# A nanobody against a Bacteroidales immunity protein 40 domain

The nanobody covers a surface of strands and adjoining loops on an immunity protein 40 domain-containing protein from Bacteroidales. Acidic side chains lie among aromatic and aliphatic ones, with some basic residues alongside. All structures and binding outcomes here are computer predictions, and none has been measured.

Target sequence: MSDIEKIKIFYQDKGRDLKKIKGYSEDDVINRALDKREALEALELFYNLEIPVLGGDVFYVKDNDEIDWTNDNWYIDQLENETDVQFLKRSIEESRNYVNSYNNPFLNNSLFLFDIIYRKL

Starting nanobody: QVQLQESGGGLVEAGGSLRLSCLGSGLLLINYDMGWFRQAPGKEREFVASIDSTGSSTNYADSVKGRFTISRDNAKNTVYLQMSSLKPEDTAVYYCAGPRGRRAYVWGQGTQVTVSS

Here is the predicted structure of the unmutated complex.
Amino acid sequence: MSDIEKIKIFYQDKGRDLKKIKGYSEDDVINRALDKREALEALELFYNLEIPVLGGDVFYVKDNDEIDWTNDNWYIDQLENETDVQFLKRSIEESRNYVNSYNNPFLNNSLFLFDIIYRKL
Amino acid sequence: QVQLQESGGGLVEAGGSLRLSCLGSGLLLINYDMGWFRQAPGKEREFVASIDSTGSSTNYADSVKGRFTISRDNAKNTVYLQMSSLKPEDTAVYYCAGPRGRRAYVWGQGTQVTVSS
């Protein structure tokens, strides 16, 4: 089973669909944002597949159950002197730290969802 | 610190050619879809061309199709814009950029291209 197939299977019954959100651009593989617990599980999957994470965007669930942008994001750039193994490990660890510590006091009591951006191929 | 550095701009006569380069410094560009944008004085920045991280897909603004070619050399950590059949309307500061997530971009400082008639 290819890595893409494993990712699609992981996401098929998790998170919320992003395709109808204004300003969202569809991706070939993932168009779903995950709650905190699901996002941490996804980061473990990406680590096990040896796929670095480049960052992500944070969404929230509105009172009417619609999903919208928080406009918060995080990013991890591979450094010129960083090996692929070093980058993989750092990208996952920094993303886990972001997801675990994320808060937005202007949207308190909201459910937050994480749209993880991974390195293609 | 600036992580993208454009070069290759200058003064050129209409009908001429220039090749712009965008060098990644302190980061690897291979992970990003990359693009070129331009801004003429008093105008909004506009999209020129883009290339995906693998180099397999490119897009161009209608105004530059057939005249400009975007390419990348990931071994050199560099993205290029080959500009041909230049017109005075192409006069602008050219910026390379890459996305940070779905909406944000990292930008270079820009390189001036001036096309004289």

Numbering runs sequentially along each chain, without an antibody scheme. At the start, the binder's CDR1 lies along target residues D77 to E80 and reaches target L54 and R119. CDR3 brings arginines to target D57, D77, D115 and nearby aromatic rings. Each design is built on, and compared with, the best one so far, called the template.

## 1. R102F

For this binder, R102F is predicted to hinder binding. In CDR3, R102 forms a salt bridge with target D115, hydrogen bonds to target Y24 and the S25 backbone, and rests against target I117. The variant has no reliable pose. Phenylalanine offers neither charge nor hydrogen bond donors, which probably matters at this partly acidic site.

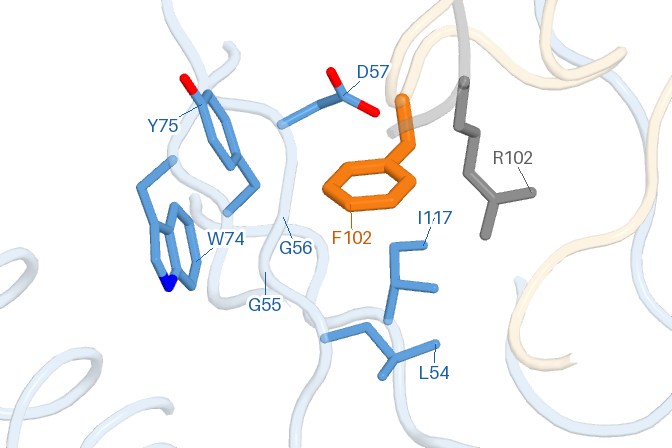
R102F beside target D57, Y75 and I117, with the old side chain gray, the new one orange and target residues blue. In every panel, a dashed line is a polar contact in that particular model; only those that persist from model to model count as bonds in the text.

## 2. N31D

The N31D variant is expected to bind the target worse. In CDR1, N31 hydrogen bonds to target Q78 and R119 and touches target L54. Aspartate could in principle pair with that arginine, but it gives up the amide's donor group. The model cannot place this variant with confidence, so the cause stays open.

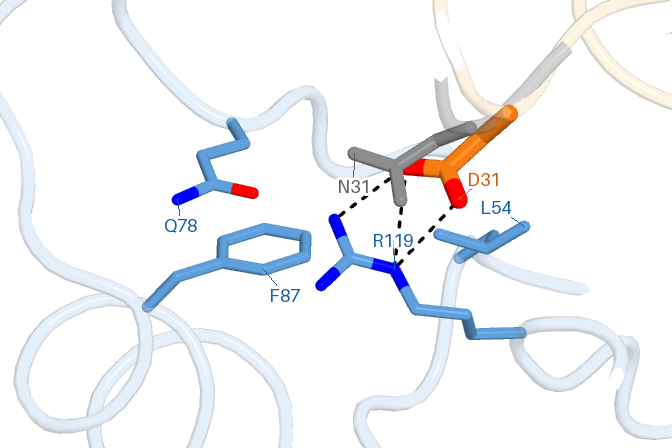
N31D with target L54, Q78, F87 and R119.

## 3. G26Y/Y32H/R103I

G26Y/Y32H/R103I seems to hurt binding in the model. In the template, the G26 backbone hydrogen bonds to target E80, Y32 to target D77, and R103 to target N71 while lying against target W69. The mutations add bulk at a glycine, shorten an aromatic side chain and remove a charge. No dependable pose emerges, and their effects cannot be separated.

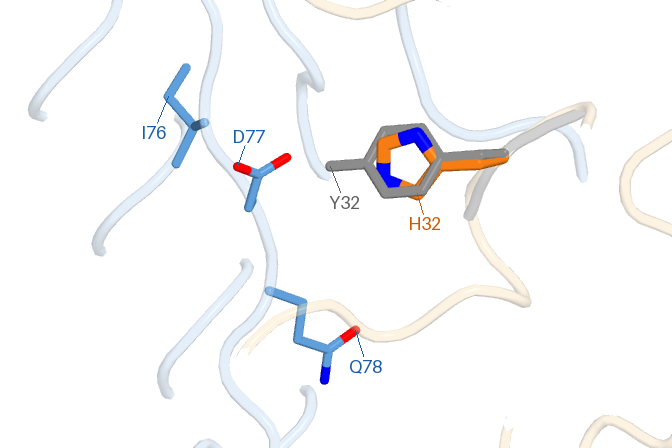
Y32H overlaid on the template's pose, with target I76, D77 and Q78.

## 4. L27I

If L27I is made, binding is predicted to be poorer. Binder L27 sits in CDR1 against target D77. Isoleucine is just as large and similarly hydrophobic, but branches closer to the backbone. The variant's placement is uncertain, and the contacts do not explain the loss.

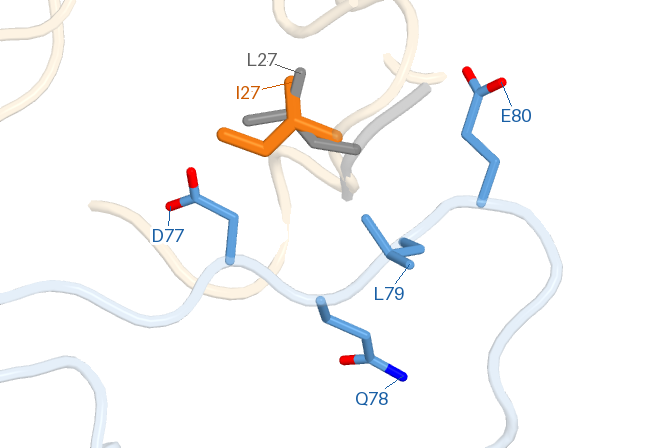
L27I beside target D77, Q78, L79 and E80.

## 5. Y32F

Here Y32F lowers predicted binding. Binder Y32 hydrogen bonds to target D77, and the mutation removes only its hydroxyl. Although the variant yields no trustworthy pose, the simplest inference is that this carboxylate needs a donor from CDR1 and that the ring alone is insufficient.

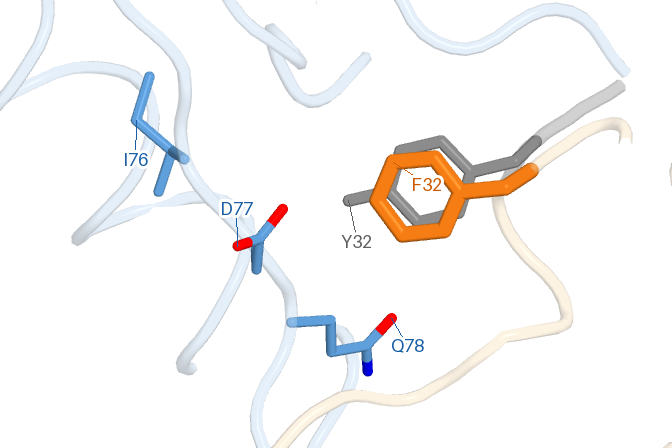
Y32F with target I76, D77 and Q78.

## 6. L28S/N31H/R102L

For this binder, L28S/N31H/R102L hinders computed binding. Binder L28 pairs backbone to backbone with target Q78 and lies against target Q78 and E80. Serine could keep the backbone bond but offers less packing surface. The other mutations replace the amide facing target R119 and the charge facing target D115. With no settled pose, any of them could be responsible.

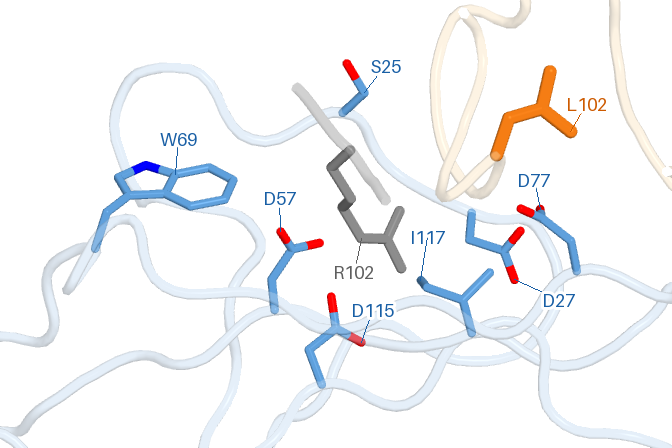
R102L overlaid on the template's pose, with target D57, W69, D115 and I117.

## 7. R100W

The R100W variant is modelled to bind the target worse. In CDR3, R100 lies on target Y75 and forms a salt bridge with target D77, while its backbone bonds to target N73. Tryptophan might stack on a tyrosine but cannot balance an acid. The missing charge is a plausible cause, though the variant cannot be placed reliably.

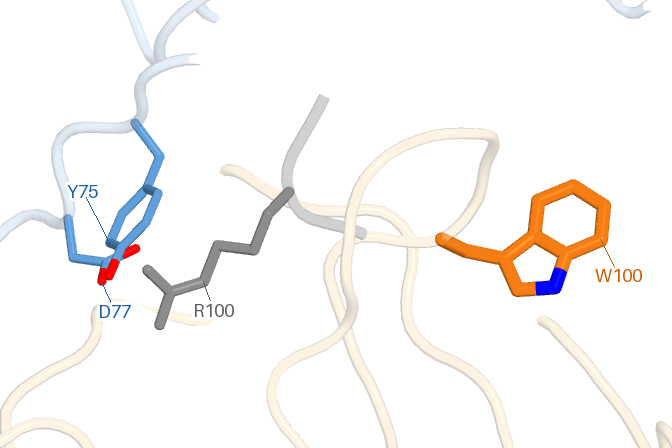
R100W overlaid on the template's pose, with target Y75 and D77.

## 8. R102S

R102S seems to hurt predicted binding. Serine is uncharged and probably too short to reproduce the arginine's contacts with target Y24, D115 and I117, and the model finds no clear pose. Since a large aromatic and a small polar residue both lose here, this template appears to rely on arginine's combination of reach and charge.

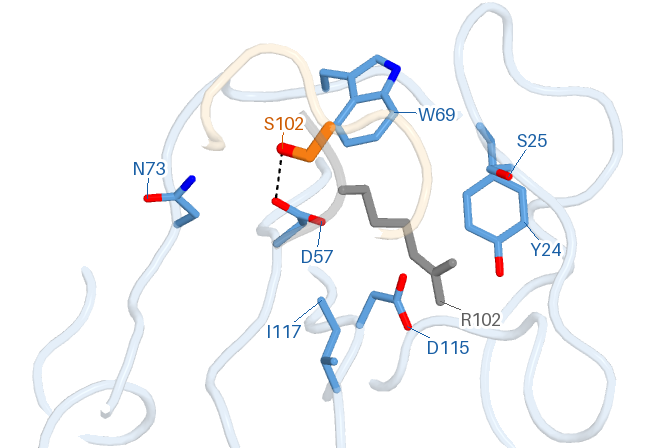
R102S with target Y24, S25, D57, D115 and I117.

## 9. G26A/L28R/R100K

If G26A/L28R/R100K is made, binding is expected to be poorer. Alanine restricts the binder backbone next to target E80, and arginine replaces the leucine lying against target Q78. Lysine keeps a positive charge for target D77 but lacks the flat guanidinium group that can suit a ring such as target Y75. The pose is unresolved and no mutation is isolated. The starting nanobody remains the template.

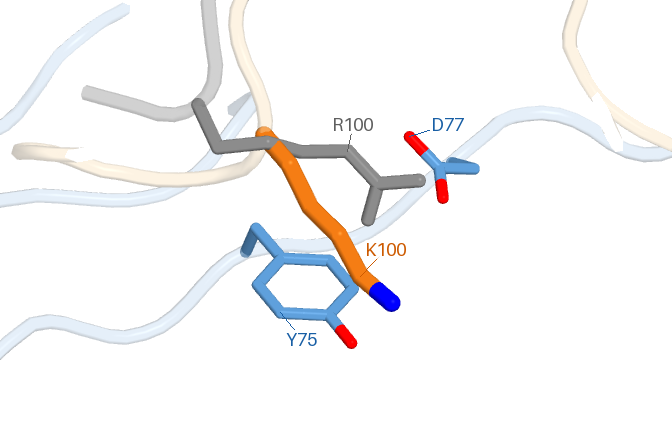
R100K overlaid on the template's pose, with target Y75 and D77.

## 10. I30R

Here I30R raises predicted binding. Binder I30 has no consistent contact with the target, whereas R30 reaches from CDR1 to form a salt bridge with D84 on a target helix. It also comes close to the like charge of target R119, but the new pairing apparently outweighs that repulsion. This design becomes the template.

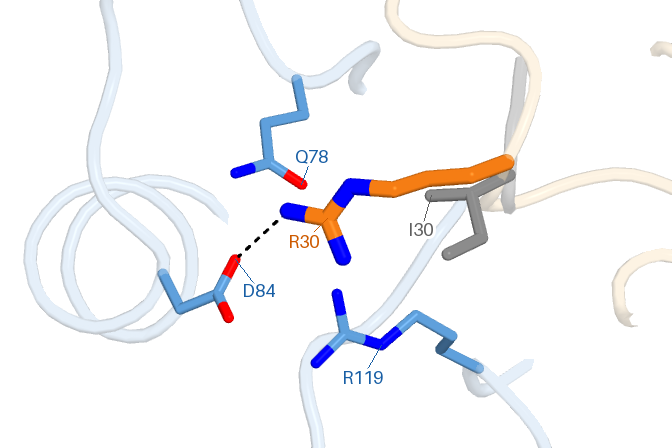
I30R with target Q78, D84 and R119.

## 11. L27I/N31D/R102F

For this binder, L27I/N31D/R102F is predicted to hinder binding severely. In the template, L27 touches target D77, N31 hydrogen bonds to target Q78 and R119, and R102 still pairs with target D115. The variant has no reliable pose. Each mutation loses alone on the starting nanobody, and having R30 in the binder does not make the combination tolerable.

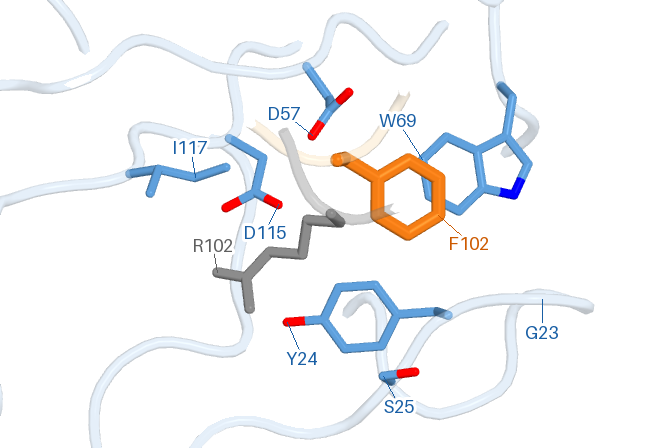
R102F overlaid on the template's pose, with target Y24, D57, D115 and I117.

## 12. R30D

The R30D variant is expected to bind the target far worse. It replaces the salt bridge partner of target D84 with another acid, and the model no longer settles on a pose. Target R119 is nearby but apparently does not compensate. The order at binder position 30, with arginine ahead of both isoleucine and aspartate, suggests that target D84 sets the charge preference.

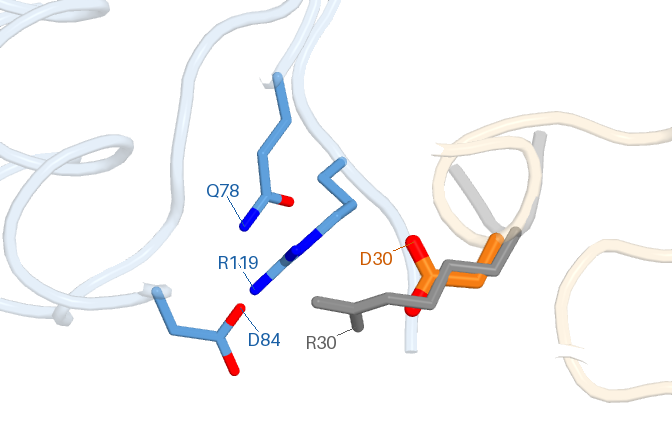
R30D with target Q78, D84 and R119.

## 13. L27I/N31D/P99M

L27I/N31D/P99M seems to help predicted binding greatly, and all three mutations enter the template. Binder I27 keeps the contact with target D77. Binder D31 exchanges the amide's hydrogen bonds for a salt bridge with target R119 and touches target L54. Nearby, binder G26 gains backbone hydrogen bonding to target E80, and binder R30 now leans on target R119.

Neither proline nor methionine at binder position 99 contacts the target consistently, yet CDR3 shifts. R100 leaves target Y75, R102 now touches only target W69, and R103 reaches target Y75 and D77. Removing the proline may free the loop and let CDR1 seat differently, which would fit the earlier losses with L27I and N31D. P99M is not tested alone, however, so the gain belongs to the combination.

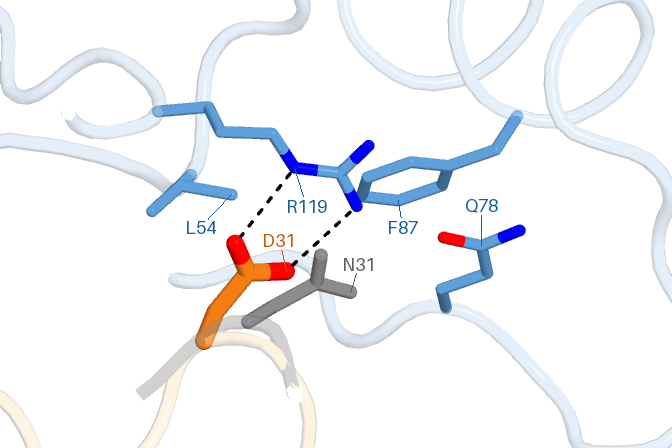
N31D with target L54, Q78, F87 and R119.

## 14. R102L

If R102L is made, binding is predicted to be comparable. The arginine's contact with target W69 disappears, and leucine finds no stable partner. Binder R103 moves from target Y75 and D77 to touch target N73 and pair with target D57, while binder Y105 settles on target Y75. Position 102 probably matters less now that it no longer pairs with target D115. The template keeps R102.

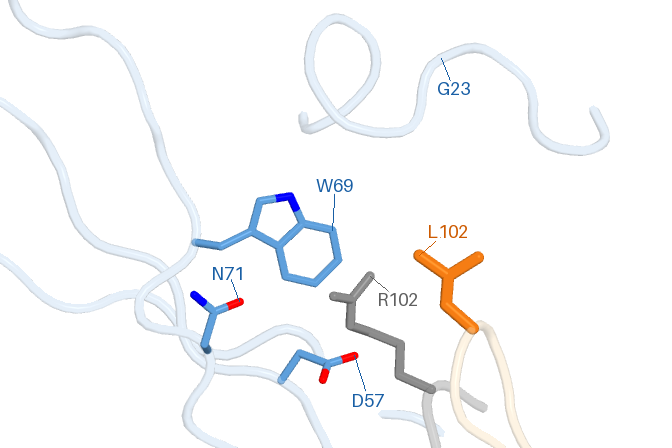
R102L with target G23, D57, W69 and N71.

## 15. D31H

Here D31H sharply lowers predicted binding. Binder D31 pairs with target R119 and lies against target L54. Histidine is bulkier and mostly neutral, and the variant cannot be placed with confidence. In this template, the site appears to favor a compact acid.

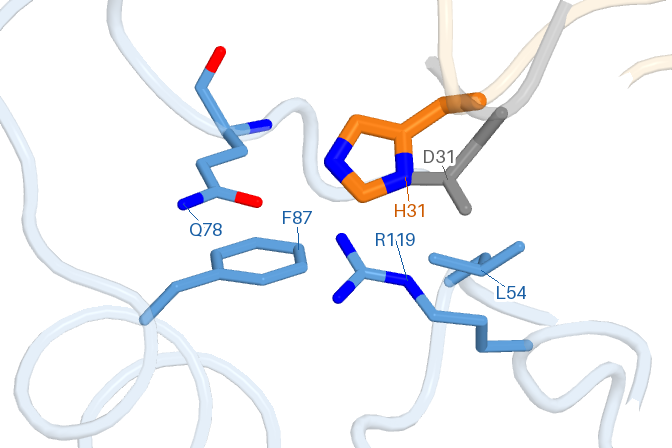
D31H overlaid on the template's pose, with target L54, Q78, F87 and R119.

## 16. Y32T

For this binder, Y32T is predicted to help binding, and it joins the template. Threonine gives up the ring's packing against target D77 but keeps the hydrogen bond. Binder R100 gains packing against target Y75 and I117, and binder D31 against target R119. Meanwhile, binder R30 stops leaning on target R119, and binder R103 leaves target Y75 and D77.

Read alongside Y32F on the earlier template, this suggests that the hydroxyl is the useful feature. The smaller side chain may also give its neighbors room to settle.

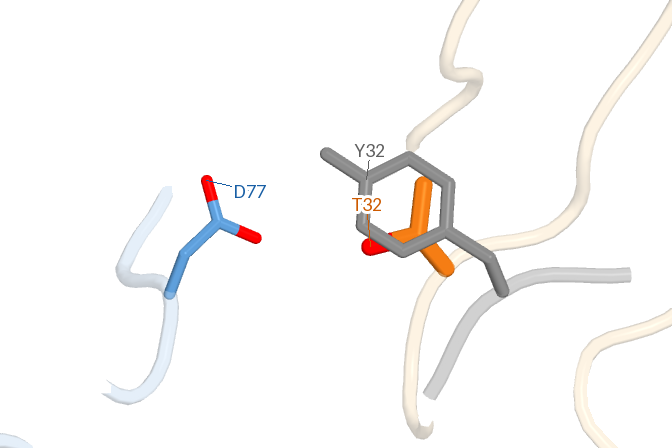
Y32T beside target D77.

## 17. R103L

The R103L variant is modelled to bind the target far worse. In the template, R103 only rests against target N71, and the variant has no dependable pose, so the contacts do not explain a loss this large. A mobile positive charge near an acidic surface may contribute more than one pose shows. R103 stays.

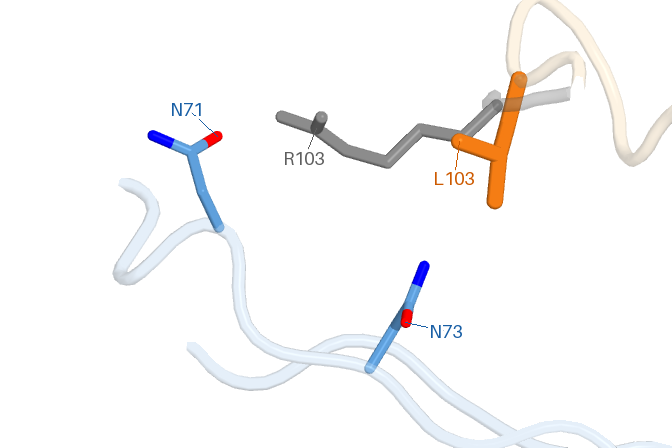
R103L overlaid on the template's pose, with target N71 and N73.

## The best design

Design 16 is the best overall. It carries L27I/I30R/N31D/Y32T/P99M, has a confidently modelled interface, and is predicted to bind far better than the starting nanobody. Its footprint also includes target K120, which forms salt bridges with binder D33 and D52 and touches binder T54.

Final nanobody: QVQLQESGGGLVEAGGSLRLSCLGSGILLRDTDMGWFRQAPGKEREFVASIDSTGSSTNYADSVKGRFTISRDNAKNTVYLQMSSLKPEDTAVYYCAGMRGRRAYVWGQGTQVTVSS

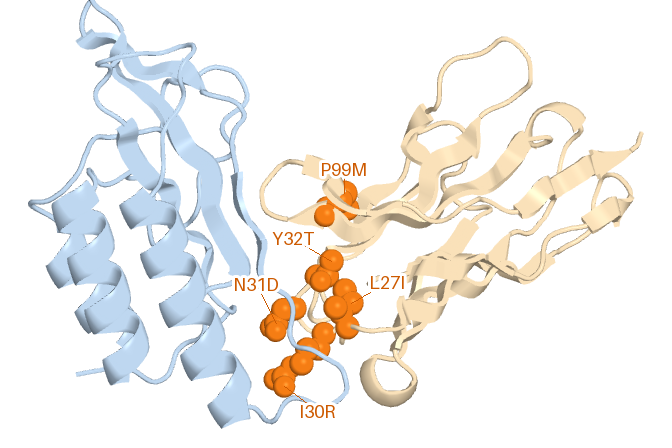
The whole final complex, with the target pale blue, the binder pale orange and side chains that differ from the start as orange spheres.

## What this target wants from a binder

The predictions favor a CDR1 whose backbone, at G26 and L28, pairs with target E80 and Q78, and whose side chains complement the local charges. That means arginine at binder position 30 for target D84 and a hydroxyl at 32, preferably threonine, for target D77. Aspartate at 31 suits target R119, but both it and isoleucine at 27 are favored only in designs that also carry M99, so these are best kept together.

In CDR3, the predictions favor arginine at 100, pairing with target D77 and lying against target L54, Y75 and I117, with binder Y105 alongside. They also favor arginine at 103, for less clear reasons. Arginine at 102 matters while it pairs with target D115, and can give way to leucine once the loop has shifted.

The changes to avoid, on these predictions, are an acid at binder position 30, histidine at 31, loss of the hydroxyl at 32, and hydrophobic replacements at 100 or 103. Preferences at 27, 31 and 102 appear to depend on the surrounding loops and deserve a fresh check whenever those loops change.